The binder, an antibody Fv, covered a patch of loops and flanking helices on a bacterial DUF3791 domain-containing protein, where hydrophobic side chains lay among charged ones. All structures and binding effects described here were predicted by computation, and none was measured.

Target: MTANPILLQKKYARVIECFASNMSISLDDALAFFYHSEVYRLISEGVSDMHCMSDEYLAEELKVEYNTNKLNE

Starting Fv: VH: EVQLVESGGGLVKPGGSLRLSCAASGFTFSDYSMHWVRQTPEKRLEWVATIDDSVEFIYFPDSVKGRFTISRDNAKNSLYLQMNSLRAEDTAVYYCARVYPYSSGPRLIYNEVWGQGTTVTVSS VL: DIVMTQTPLSLSVTPGQPASISCKSSQRVVSEDGKKFLNWYLQKPGQSPQLLIYYASNRESGVPDRFSGSGSGTDFTLKISRVEAEDVGVYYCMQHMQTPRTFGGGTKVEIK

In silico complex, binder last:
């Protein structure tokens, strides 16, 4: 099963915006991080029903991933 | 306490329709995706519907696609399953569920919750 | 759809003895970074299914440590180190790597 591509792109925009706000980073930086993230990879590959999670939930997952990547640097 | 309570099950003839309801309490219902899972008399478990918090993404397996519809009313903390063109193989106990979400790390945000179930019998 | 195959179909266990249940998937249910999209459930007589193990090996809150999960790829195992009377019921594995979520056929555990 695959998500409607137009709705999914709108979803990505909202998640990126929420993530940028939560982290106090630019939209450009948030966008770049999102499209290289594990969250994006899993959603784009259709793993489970991840795209059905709220914008806020997915933004929090990105925050966890972002902070984990900082600790590994 | 997080609680899910299903209702609306009953006996119906093949080709008939039923609408199931699930009343949610103890959590912010509007934040979560919700699911329907059924258990056949043979005790097999089958996922039958998913709906996201914003009603943008709705999924069904092929066995029920085109016959079942899922909806929610976030103001009433309620989830619904409309079942049409019912067949004998749709006989099952129907559960609503808030399943454990994906997490990129060990994040225990909340427990997975299933209701008690409501019984649907499709028989001549 | 990913097919989940459980063995055995039933177990009759002397109280205090160990039990082991196998679950095999028709496709990998592990992501590239090693996350295992496999859960275990117990349905006790007269109850709805309840989550025991998530991500193959993590115990849900309130689940005793005699329950443990292991495995990777397509092969997963649930072990009960010492079966107690309250462990009676039907055990299910479930994959959530791919929509639709799919369950194994179940393993009935009884006390003999």
């Amino acid at each position: 099963m695959t998500a409607n591509p137009i709705l999914l792109q709108k979803k990505y925009a909202r998640v990126i915006e929420c993530f940028a706000s939560n982290m106090s980073i630019s939209l450009d930086d948030a966008l770049a991080f999102f499209y290289h993230s594990e969250v994006y990879r899993l959603i784009s590959e259709g793993v489970s029903d991840m795209h059905c999670m709220s914008d806020e939930y997915l933004a929090e997952e990105l925050k966890v991933e972002y902070n984990t990547n900082k600790l590994n640097e | 306490e997080v609680q899910l309570v299903e209702s609306g099950g009953g006996l119906v003839k093949p080709g008939g329709s039923l609408r199931l309801s699930c009343a949610a309490s103890g959590f912010t219902f509007s934040d979560y995706s919700m699911h329907w899972v059924r258990q056949t008399p043979e005790k097999r478990l089958e996922w039958v519907a998913t709906i996201d918090d914003s009603v943008e993404f709705i999924y069904f397996p092929d066995s029920v696609k085109g016959r079942f519809t899922i909806s929610r009313d976030n103001a009433k903390n309620s989830l619904y399953l409309q079942m049409n063109s019912l067949r004998a193989e749709d006989t099952a106990v129907y559960y609503c569920a808030r399943v454990y979400p994906y997490s990129s790390g060990p994040r225990l945000i909340y427990n997975e919750v299933w209701g008690q179930g409501t019984t649907v019998t499709v028989s001549s | 759809d990913i097919v989940m195959t459980q063995t055995p179909l039933s177990l009759s266990v002397t109280p205090g003895q160990p039990a082991s249940i196998s679950c095999k998937s028709s496709q990998r249910v592990v992501s590239e970074d090693g996350k295992k999209f496999l859960n275990w459930y117990l349905q006790k007589p007269g109850q709805s299914p309840q989550l025991l193990i998530y991500y193959a090996s993590n115990r849900e809150s309130g689940v005793p440590d005699r329950f443990s999960g292991s495995g990777s790829g397509t092969d997963f195992t649930l072990k009960i180190s010492r079966v107690e009377a309250e462990d009676v019921g039907v055990y299910y594995c479930m994959q959530h790597m791919q929509t639709p979520r799919t369950f194994g056929g179940g393993t009935k555990v009884e006390i003999k």

Numbering runs sequentially along each chain. Binder residues carry VH or VL, and all others belong to the target. Each mutant was made from and compared with the incumbent, the best design so far.

## Mutant 1

The mutations were D to L at VH position 53, S to R at VL position 31 and T to W at VL position 99. The aspartate had contacted S54, the serine had grazed E38, R41 and L42, and the threonine had touched M1 and hydrogen-bonded to the S48 backbone. The mutant was predicted to bind more weakly. It could not be placed reliably, leaving the cause open.

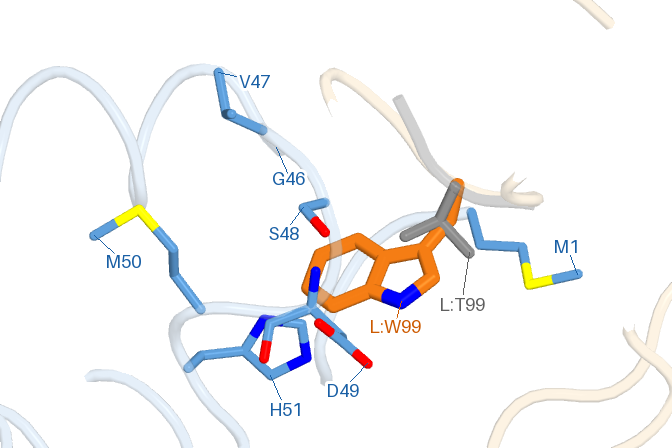
T (gray) to W (orange) at VL position 99, laid onto the earlier pose, with target M1, S48 and D49 in blue. In every panel, a dashed line is a polar contact in that particular model; some don't hold up in repeat predictions, and the text doesn't count them.

## Mutant 2

F to W at VH position 57 enlarged a ring that lay against A3, L7, L8, K11 and H51. The modelled interface deteriorated. No dependable pose emerged, but the indole may have fitted this patch poorly.

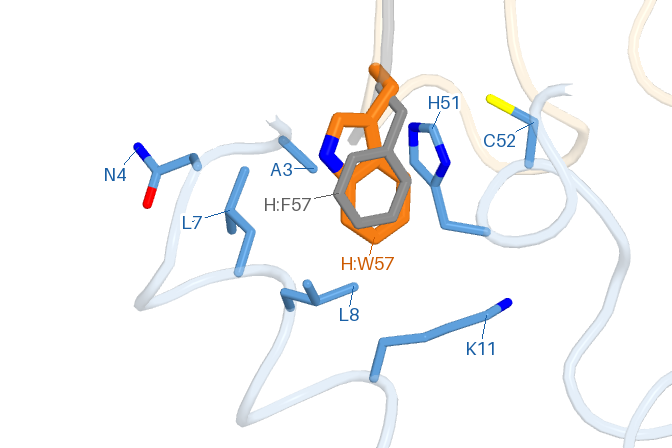
F to W at VH position 57, near target A3, L7 and H51.

## Mutant 3

S to W at VH position 33, which touched C52, came with H to Q at VL position 96, whose backbone hydrogen-bonded to S48. The pair was far inferior by the score. Its contacts were uncertain, and crowding by tryptophan was only one possible cause.

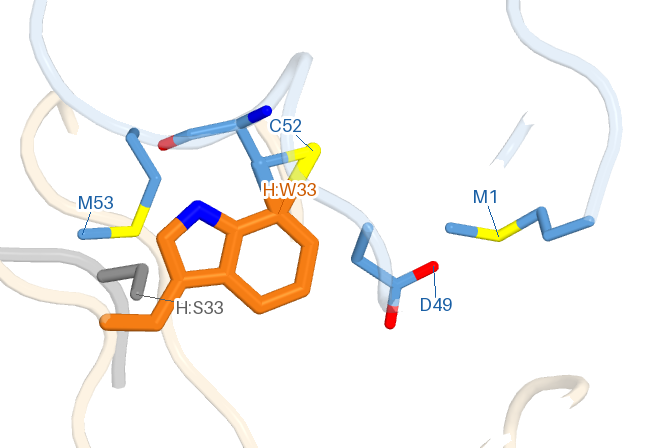
S to W at VH position 33, near target C52 and M53.

## Mutant 4

VH received D to W at position 52, Y to V at position 102 and I to M at position 109. The aspartate had touched C52, the tyrosine had met L42, M50 and E61 while its backbone hydrogen-bonded to Y57, and the isoleucine had brushed Y57. Weaker binding was predicted. Without a trustworthy pose, added bulk and lost packing could not be told apart as causes.

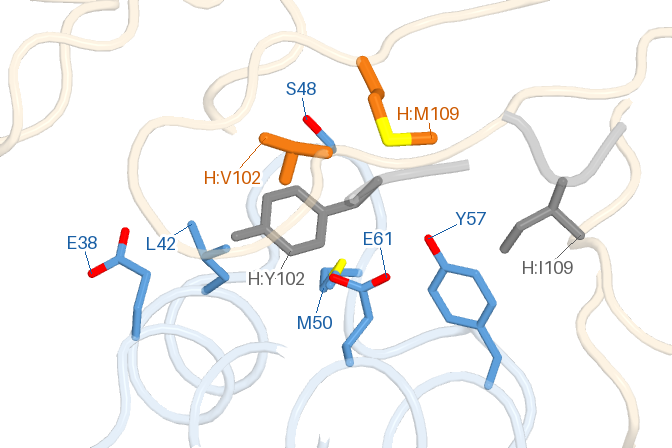
Y to V at VH position 102 and I to M at VH position 109, with target L42, M50, Y57 and E61.

## Mutant 5

This mutant combined S to D at VH position 33, S to R at VH position 104 and D to L at VL position 33. The old residues had respectively touched C52, hydrogen-bonded to E61 and sat near the like-charged E38. It was inferior by the score, so the starting design remained the incumbent. Its placement was too uncertain to implicate any one mutation.

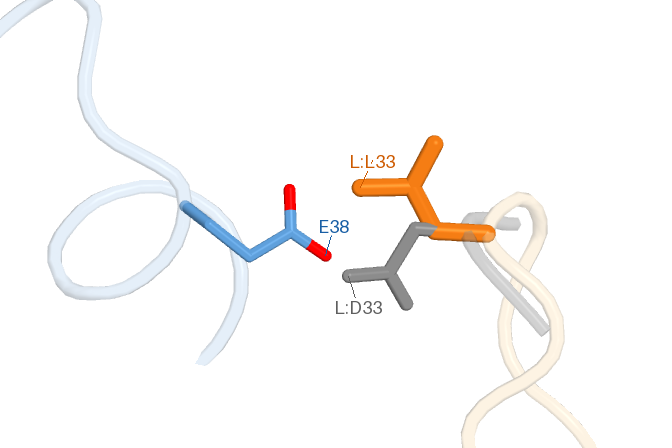
D to L at VL position 33, laid onto the earlier pose beside target E38.

## Mutant 6

S to P at VH position 33 joined I to Y at VH position 109 and K to Y at VL position 35. The serine had touched C52, the isoleucine had brushed Y57, and the lysine had lacked a steady partner. The modelled interface improved, and this mutant became the incumbent.

VH P33 reached both C52 and M53, VL Y35 lay against E38 and hydrogen-bonded to it, and VH Y109 made no lasting contact. VH Y100 gained contact with Y57, while VH S104 lost a hydrogen bond to E61 and VH R107 let go of Y57 and E61. The new packing may have outweighed these losses, though no mutation could be credited alone.

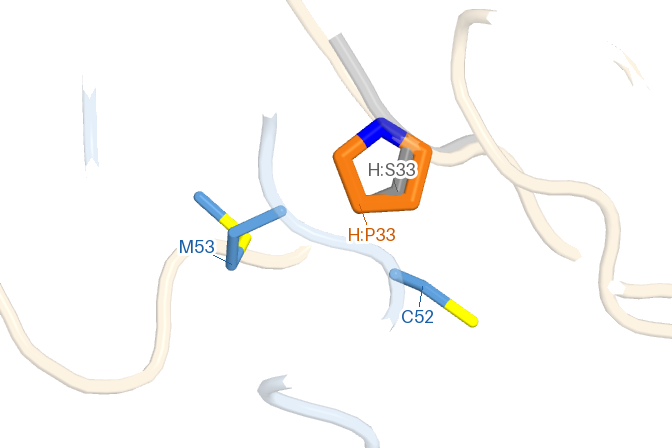
S to P at VH position 33, with target C52 and M53.

## Mutant 7

T to L at VL position 99 replaced a residue that, in the incumbent, touched M1 and hydrogen-bonded to D49. The mutant was predicted to bind far more tightly and was carried forward.

Leucine rested against M1, S48 and D49. VH W47 also reached M1, and VH H35 hydrogen-bonded to D49, although VH Y100 left Y57 and VH D53 neared the like-charged target E56. Leucine probably enclosed the nonpolar methionine better, while the histidine supplied D49 with a polar partner.

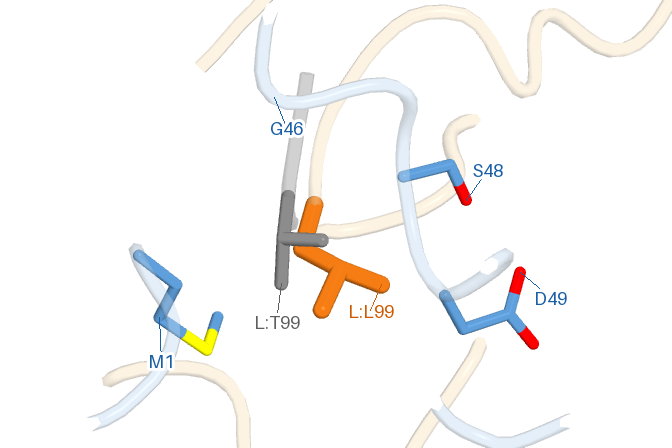
T to L at VL position 99, with target M1, S48 and D49.

## Mutant 8

The mutations were L to I at VH position 108, F to E at VL position 37 and L to Y at VL position 99. VH L108 had contacted E60, VL F37 had covered L42 and V47, and VL L99 had met M1, S48 and D49. The modelled interface deteriorated sharply.

The pose shifted, bringing VH I108 to L42 and VH D53 into a salt bridge with K11. VL Y99 touched M1 and hydrogen-bonded to D49, but VH W47 and VH H35 lost those partners, and VL E37 only skimmed G46, V47 and S48. Putting a charge beside hydrophobic residues plausibly contributed.

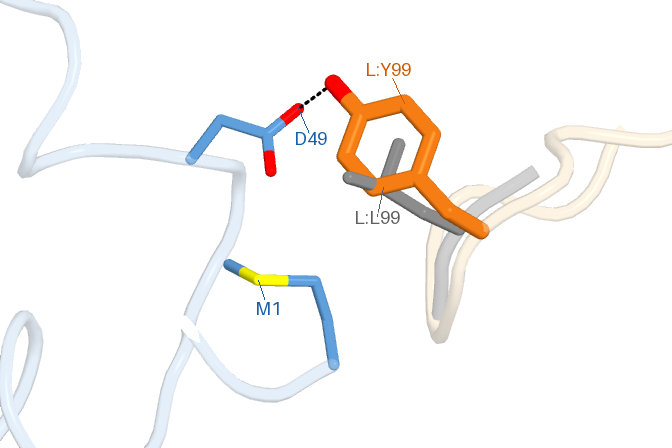
L to Y at VL position 99, with target M1 and D49 and the old binder laid onto the new pose.

## Mutant 9

F to Y at VH position 57 added a hydroxyl to the ring contacting A3, L7, H51 and C52. Much weaker binding was predicted. No reliable pose was found, but the hydroxyl may have been costly to bury there.

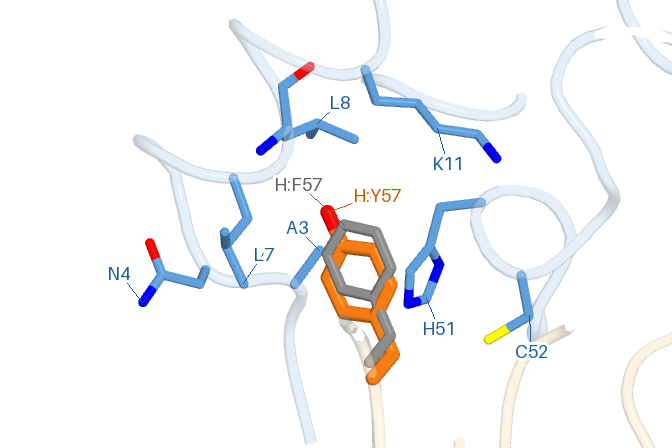
F to Y at VH position 57, near target A3, L7, H51 and C52.

## Mutant 10

In VH, P to D at position 33 accompanied S to R at position 103. The proline had rested on C52 and M53, and the serine had hydrogen-bonded to E61. By the score, this mutant was far inferior. Its contacts were unresolved, though a carboxylate would plausibly suit the two sulfur-bearing side chains poorly.

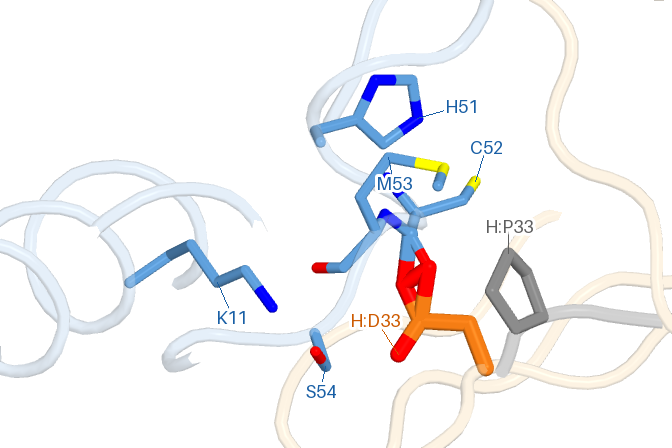
P to D at VH position 33, near target C52 and M53.

## Mutant 11

F to V at VH position 57 put a small branched side chain where the ring had met A3, L7, H51 and C52. The mutant was predicted to bind far more weakly. It had no dependable placement, and valine was perhaps too short to span the patch.

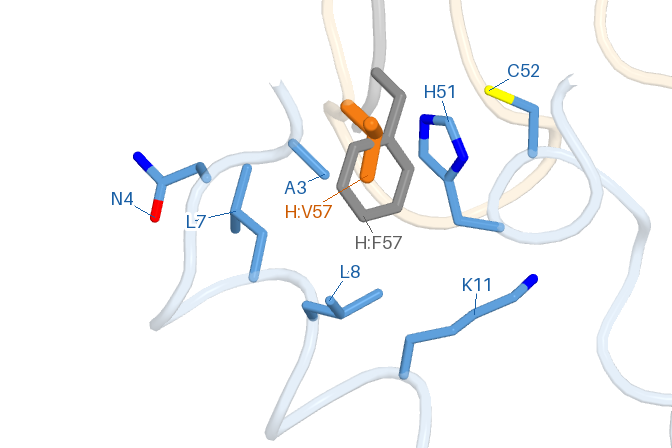
F to V at VH position 57, near target A3, L7, H51 and C52.

## Mutant 12

D to M at VH position 52 removed a charge that lay against C52. The modelled interface deteriorated greatly. No reliable contacts were available to explain why, though the site may have had little room for a longer side chain.

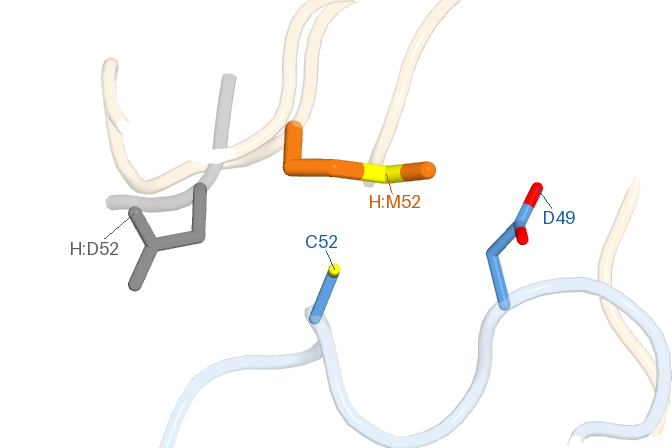
D to M at VH position 52, near target D49 and C52.

## Mutant 13

S to T at VL position 31 added a methyl group to a residue that only grazed L42 and E45. The result was far inferior by the score. Threonine still brushed L42, VL E32 lost its backbone hydrogen bond to E45, and VH L108 left E60, while VH R107 regained its salt bridge with E61. These modest changes did not explain so large a drop.

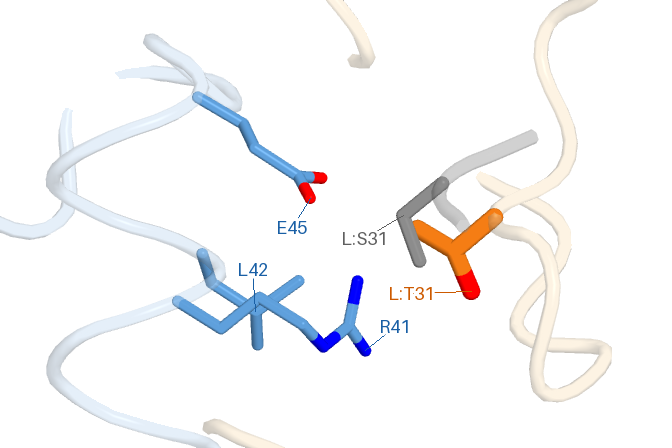
S to T at VL position 31, with target R41, L42 and E45.

## Mutant 14

S to K at VH position 54 was paired with D to L at VL position 33. The serine had made no steady contact, while the aspartate had formed a salt bridge with R41 but sat near E38. Predicted to bind more tightly, this mutant became the incumbent.

VH K54 formed a salt bridge with D55, despite lying near the positive R14, and VL L33 nestled against E38, R41 and L42. VH Y102 lost L42 and M50, and VH S103 lost its hydrogen bond to E61. The gain could have come from the new ion pair, from trading repulsion for packing, or from both.

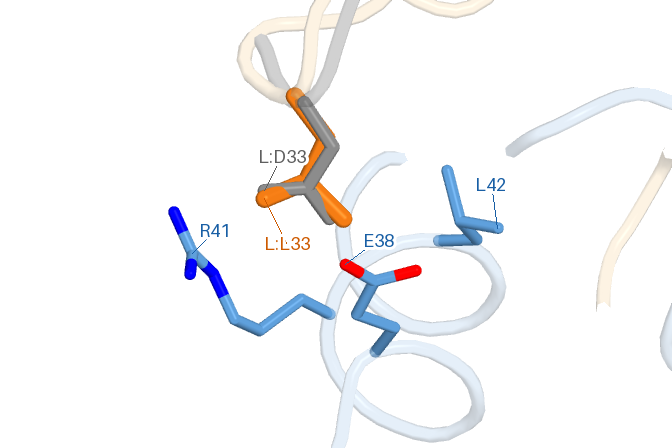
D to L at VL position 33, with target E38, R41 and L42.

## Mutant 15

Y to F at VH position 100 removed the hydroxyl from a ring that now contacted M53 and Y57. Predicted binding was essentially unchanged, and the incumbent stayed. Phenylalanine made no steady target contact, suggesting that the tyrosine's contacts had contributed little.

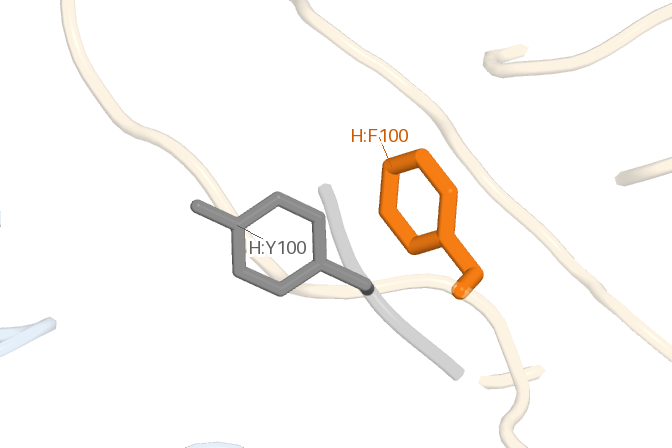
Y to F at VH position 100, with the old binder laid onto the new pose and no target residue near enough to draw.

## The resulting design

Mutant 14 was the best overall, with a confidently modelled interface, and was predicted to bind far more tightly than the start. It had acquired VH P33, VH K54, VH Y109, VL L33, VL Y35 and VL L99.

Final Fv: VH: EVQLVESGGGLVKPGGSLRLSCAASGFTFSDYPMHWVRQTPEKRLEWVATIDDKVEFIYFPDSVKGRFTISRDNAKNSLYLQMNSLRAEDTAVYYCARVYPYSSGPRLYYNEVWGQGTTVTVSS VL: DIVMTQTPLSLSVTPGQPASISCKSSQRVVSELGYKFLNWYLQKPGQSPQLLIYYASNRESGVPDRFSGSGSGTDFTLKISRVEAEDVGVYYCMQHMQLPRTFGGGTKVEIK

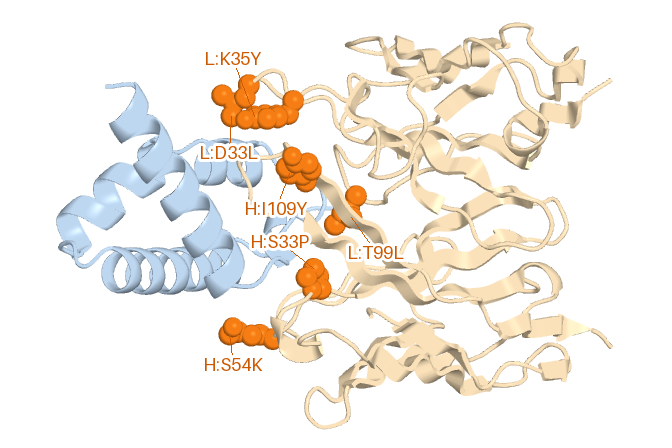
The final complex, with the target pale blue, the binder pale orange and the changed side chains as orange spheres.

The predictions favored a polar grip on the target's loop, surrounded by closely fitted packing. VH H35 and VL R101 held D49, the backbones of VL H96 and VL M97 held S48, and VH Y59 hydrogen-bonded to H51. The clearest preferences were leucine at VL position 99, against M1, and phenylalanine at VH position 57, against A3, L7 and H51.

Favored only in combinations were proline at VH position 33 over C52 and M53, lysine at VH position 54 near D55, and leucine and tyrosine at VL positions 33 and 35 along E38 and L42.

The predictions argued against enlarging, shrinking or hydroxylating VH F57, and against methionine in place of VH D52 or threonine in place of VL S31. Less certainly, they disfavored aromatics at VL position 99, tryptophan at VH position 33, and acidic side chains at VH position 33 or VL position 37, which faced largely nonpolar surfaces.